The target is a DUF2513 domain-containing protein from Rhodobacterales: MKRSLDLIREILIAIEDYEPERISSLQTLSPKDFSGTEAENYHHIKMLRDAGLIDLAGQPLLSGDFPISGMTMSGHDFLDAIRDQGVWDKTKNRLSKAGGWTLDLVLAVAKEELKRRLGLGLQDL

The starting antibody Fv, numbered sequentially along each chain: VH: QVQLVQSGAEVKKPGASVKVSCKASGYISNLHSSHWVRQAPGQGLEWMGRILPALDIAKYAPRLQDRVTMTRDTSTSTVYMELSSLRSEDTAVYYCARNNPEGAMYYWGQGTTVTVSS VL: DVVMTQSPLSLPVTLGQPASISCKSSQSVANPFGMDFLHWFQQRPGQSPRRLIYKVSNRSSGVPDRFSGSGSGTDFTLKISRVEAEDVGVYYCMQDRYDPETFGQGTRLEIK

All structures and outcomes here come from computation, not from experiment.

Step 1 changes heavy Leu55 to Val and light Phe33 to Met. The leucine rests against target Glu10, Ile13, Ala14 and Phe34, the phenylalanine against target Tyr42, Leu62 and Gly64. The model suggests that the pair raises affinity, and this variant becomes the current lead. Val55 gives up target Phe34, and Met33 keeps only target Leu62. Less bulk may ease the fit, but the contacts alone do not explain the gain.

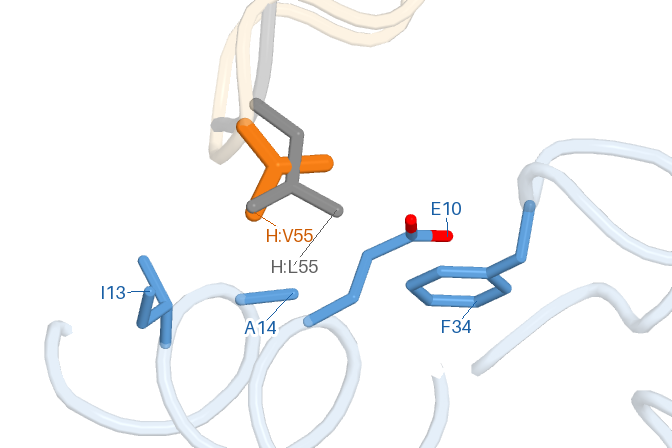
Heavy Leu55 to Val, with the old side chain gray, the new one orange, and target Glu10, Ile13, Ala14 and Phe34 blue. The close-ups each come from a single predicted structure, whose polar contacts are dashed; the text counts only contacts that most of the models share.

Step 2 changes heavy Ile57 to Arg and light Phe37 to Thr. The isoleucine touches target Glu10 and Phe34, and the ring covers target Ser63. The computed verdict is strongly detrimental, and neither edit is kept. No reliable complex emerges. Arginine might have paired with the glutamate, but losing hydrophobic packing on both chains probably matters more.

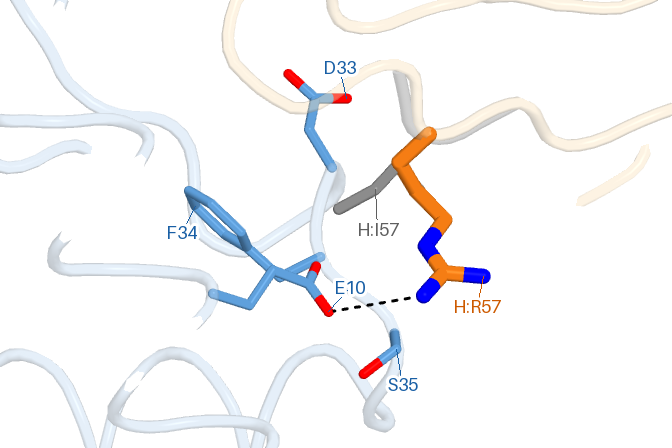
Heavy Ile57 to Arg, beside target Glu10, Asp33, Phe34 and Ser35.

Step 3 changes heavy Ser29 to His and heavy Leu52 to Lys. The serine hydrogen-bonds to target Gln27, and the leucine lies against target Asp33 and Phe34. Against the current lead, predicted binding is far worse. The model cannot place the variant with confidence, perhaps because a charge is costly to bury against that aromatic ring.

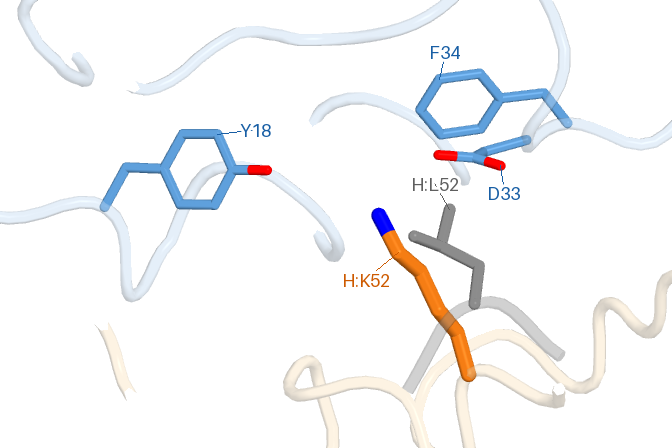
Heavy Leu52 to Lys, with target Tyr18, Asp33 and Phe34.

Step 4 combines heavy Ser29 to Thr, heavy Val55 to Phe and light Glu101 to Tyr. The old residues respectively bond to target Gln27, touch the target helix at Glu10, Ile13 and Ala14, and form a salt bridge with target Lys32. Taken together, the edits are predicted to disfavor binding heavily, and the binding geometry becomes uncertain. A ring may crowd the helix, and tyrosine cannot replace the negative charge.

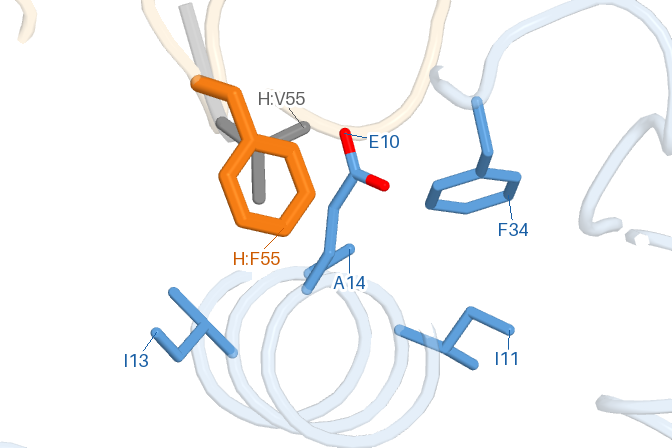
Heavy Val55 to Phe, near target Glu10, Ile13, Ala14 and Phe34.

Step 5 changes heavy Ala54 to Met and heavy Ile57 to Phe, both in CDR-H2. The alanine meets target Ala14, the isoleucine target Glu10 and Phe34. The result is a large loss of predicted affinity, with no dependable structure. Both replacements are hydrophobic, so size or shape is the likelier problem.

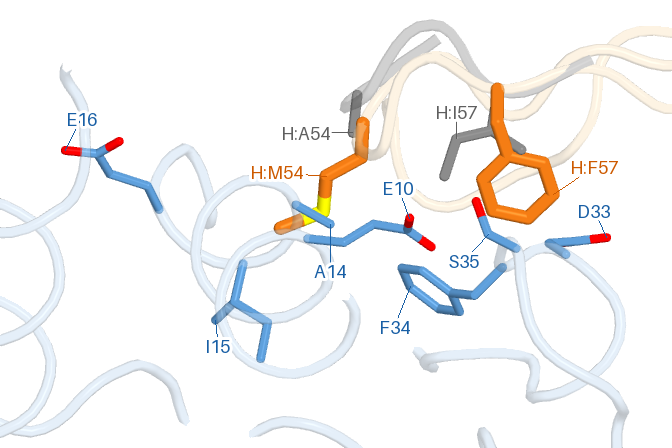
Heavy Ile57 to Phe and Ala54 to Met, overlaid on the earlier pose with target Glu10, Ala14 and Phe34.

Step 6 edits the light chain: Met33 to Thr, Phe37 to Thr and Arg97 to His. The first two contact target Leu62 and Ser63 respectively, and the arginine pairs with target Glu38. The model puts affinity far lower than before and settles on no clear arrangement. The threonines may be too short to cover the target loop, and a mostly neutral histidine is a poor salt-bridge partner.

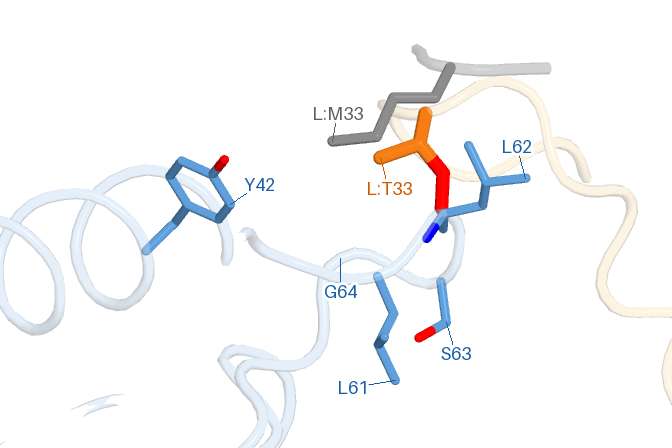
Light Met33 to Thr, with target Tyr42 and Leu61 through Gly64.

Step 7 changes heavy Ser33 to Arg, heavy Arg50 to Lys and light Asp99 to Lys. Ser33 hydrogen-bonds to target Asp33. Arg50 forms a salt bridge with that aspartate and bonds to the backbone of target Lys32, whose charge pairs with light Asp99. The predicted effect is severely detrimental, and the new contacts cannot be trusted. Repulsion is a plausible cause, since target Lys32 already sits near a positive charge and would now face more.

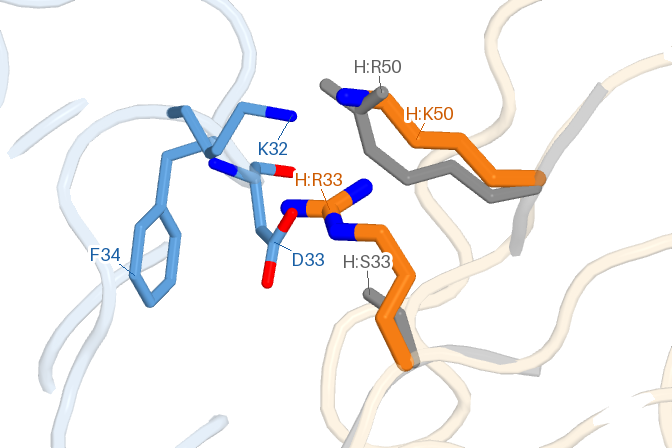
Heavy Ser33 to Arg and Arg50 to Lys, overlaid on the earlier pose with target Lys32, Asp33 and Phe34.

Step 8 changes heavy Leu31 to Phe and heavy Ala54 to Leu. Both old residues touch target Ala14, and Leu31 also reaches target Leu29. Modelled binding is much worse than for the current lead, and the complex is poorly defined. Enlarging both neighbors of the same alanine may hold the antibody off the helix.

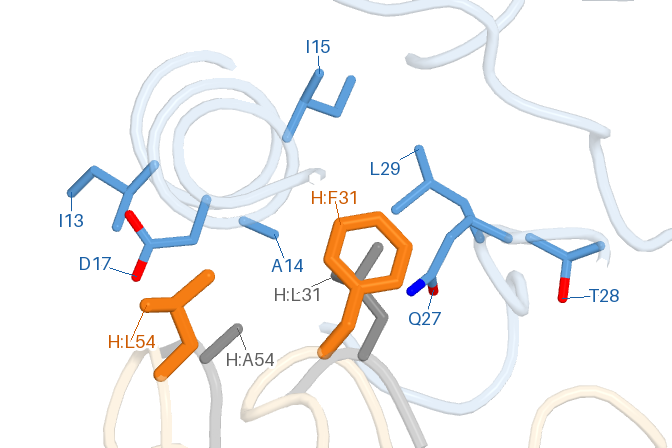
Heavy Leu31 to Phe and Ala54 to Leu, around target Ala14, Asp17 and Leu29.

Step 9 changes heavy Leu31 to Tyr and heavy Lys59 to His. The leucine sits against target Ala14 and Leu29, while the lysine bonds to the backbone of target Lys32 and Phe34. In the model, the pair appears to disfavor binding strongly and yields no convincing placement. A ring may again fit badly at heavy 31, or histidine may fall short of the backbone.

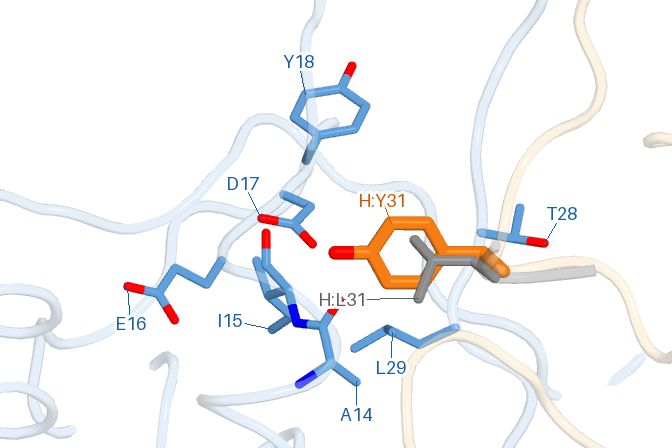
Heavy Leu31 to Tyr, overlaid on the earlier pose with target Ala14, Tyr18 and Leu29.

Step 10 changes heavy Arg50 to Lys and light Met33 to Ile. The arginine holds target Asp33 and the Lys32 backbone, and the methionine touches target Leu62. Predicted affinity drops steeply, leaving no reliable interface to inspect. Although both edits look conservative, lysine lacks arginine's broad array of hydrogen-bond donors and isoleucine lacks methionine's flexible reach. Either could matter.

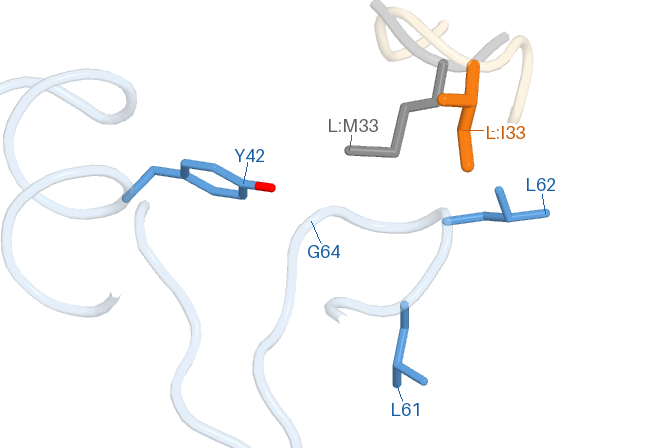
Light Met33 to Ile, overlaid on the earlier pose with target Tyr42, Leu62 and Gly64.

Step 11 combines heavy His32 to Gln, heavy Leu52 to Phe and light Phe37 to Met. The histidine bonds to target Gln27, the leucine meets target Asp33 and Phe34, and the ring covers target Ser63. The model suggests lower affinity, so the current lead stands. Gln32 only grazes target Gln27, Phe52 adds target Ala14, and Met37 makes no lasting contact. Heavy Leu31 and Ile57 gain target Tyr18 and Ser35 respectively, but the added packing apparently does not repay the losses.

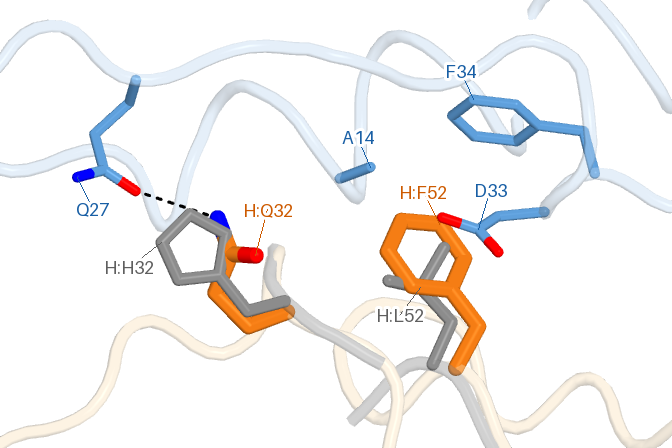
Heavy Leu52 to Phe and His32 to Gln, with target Ala14, Gln27, Asp33 and Phe34.

Step 12 pairs heavy His32 to Gln with heavy Asn100 to Ile. The histidine bonds to target Gln27, while the asparagine, in CDR-H3, has no stable target partner. The computed verdict is beneficial, and both edits enter the current lead. Gln32 keeps the hydrogen bond this time. Ile100 does not engage the target, but neighboring heavy Pro101 now touches target Gln27, so the edit may help by repositioning its loop.

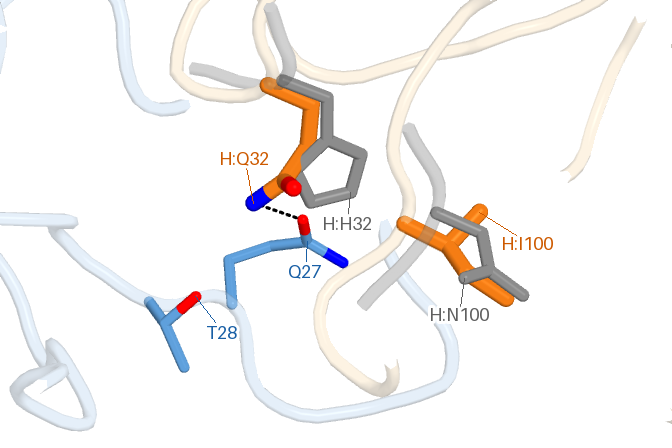
Heavy His32 to Gln and Asn100 to Ile, with target Gln27 and Thr28.

Step 13 edits the heavy chain: Ser29 to Thr, Leu52 to Phe and Asp56 to Gly. The serine now rests on target Gln27 and the leucine on target Asp33 and Phe34, while the aspartate has no consistent contact. Predicted binding is better, and all three edits join the current lead.

Phe52 again extends to target Ala14, Thr29 only brushes target Gln27, and Gly56 remains unengaged. Heavy Tyr27 trades target Ile23 for packing and a hydrogen bond with Glu19, heavy Leu31 shifts from target Leu29 to Asp17, and heavy Arg50 loses its salt bridge. The ring may fill the space between the target's helix and loop, with glycine letting CDR-H2 adjust, but no edit is isolated.

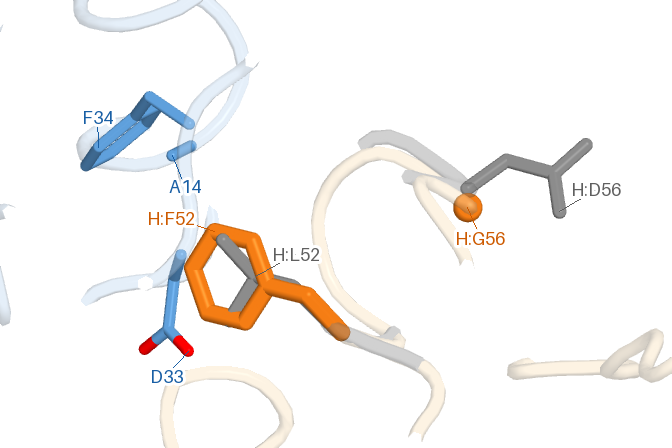
Heavy Leu52 to Phe and Asp56 to Gly, with target Ala14, Asp33 and Phe34.

Step 14 changes light Asn31 to Arg and light Phe37 to Leu. The asparagine bonds to the backbone of target Leu62 and Ser63, and the ring lies on that serine. Together they are expected to disfavor binding sharply, and both are dropped. Arg31 holds target Ser63 and gains a salt bridge to target Glu38, and heavy Arg50 recovers its own bridge. However, Leu37 disengages, and light Arg31 and Met33 both lack the former contact with target Leu62. A close fit to this loop seems worth more than extra charge pairs.

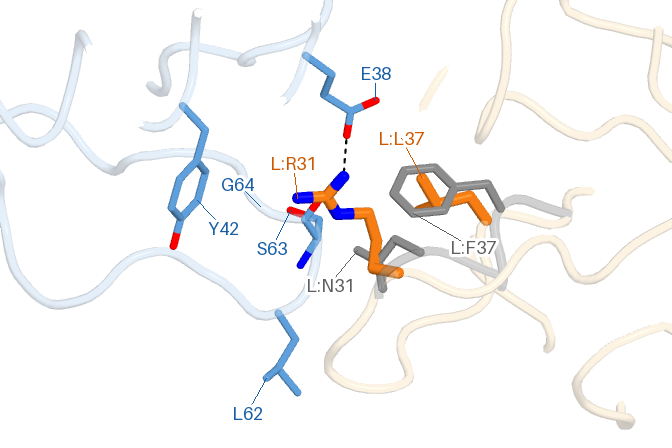
Light Asn31 to Arg and Phe37 to Leu, with target Glu38, Leu62 and Ser63.

Step 15 changes heavy Arg50 to Lys, heavy Phe52 to Ile and heavy Pro101 to Arg. The arginine bonds to the target Lys32 backbone, the ring spans target Ala14, Asp33 and Phe34, and the proline touches target Leu26. The variant shows a large predicted affinity loss, and the current lead stays. Without a trustworthy complex the cause is open, though a weaker backbone bond, lost aromatic packing or a looser CDR-H3 could each contribute.

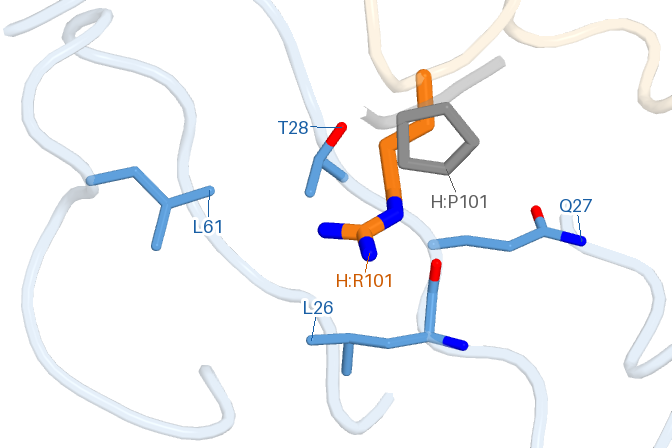
Heavy Pro101 to Arg, with target Leu26, Gln27, Thr28 and Leu61.

The best design overall is the one from step 13: VH: QVQLVQSGAEVKKPGASVKVSCKASGYITNLQSSHWVRQAPGQGLEWMGRIFPAVGIAKYAPRLQDRVTMTRDTSTSTVYMELSSLRSEDTAVYYCARNIPEGAMYYWGQGTTVTVSS VL: DVVMTQSPLSLPVTLGQPASISCKSSQSVANPMGMDFLHWFQQRPGQSPRRLIYKVSNRSSGVPDRFSGSGSGTDFTLKISRVEAEDVGVYYCMQDRYDPETFGQGTRLEIK

It carries heavy Thr29, Gln32, Phe52, Val55, Gly56 and Ile100, plus light Met33. Its interface is modelled with confidence, and its predicted binding is far better than that of the starting design.

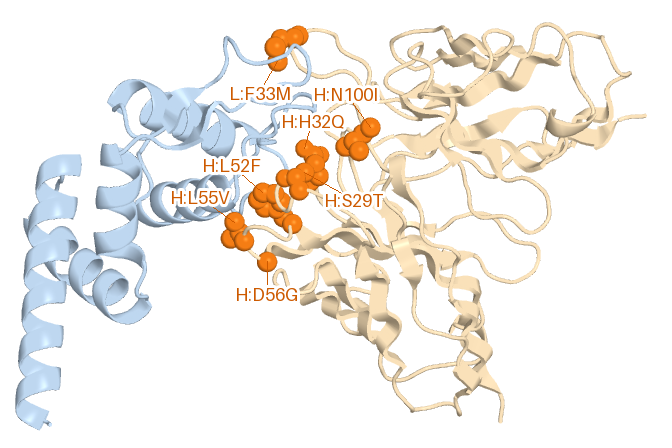
The final complex, with the target pale blue, the binder pale orange and side chains that differ from the start as orange spheres.

Because every step bundles edits, preferences at single positions remain inferences. Against the target helix around Ala14 and nearby Phe34, the predictions favor closely sized hydrophobic residues on the heavy chain: aromatic Phe52, small Ala54 and Val55, and aliphatic Leu31 and Ile57. At target Lys32 through Phe34 they favor hydrogen bonds from heavy Ser33, Arg50 and Lys59 and the light Asp96 backbone, with an acid at light 99. Light Arg97 pairs with target Glu38, while heavy Tyr27, Gln32 and Pro101 meet target Glu19, Thr28 and Leu26 respectively. Target Leu62 and Ser63 are best served by the amide of light Asn31 and packing from light Met33, Met35 and Phe37.

The predictions argue against extra bulk at heavy 31 or 54, a ring at heavy 55 or 57, and positive charge at heavy 52 or 57. They also discourage lysine at heavy 50 and removing the acids near target Lys32. Light Phe37 is best left alone: every variant replacing it fares worse in the model, including that of step 11, whose other edits both appear in the best design.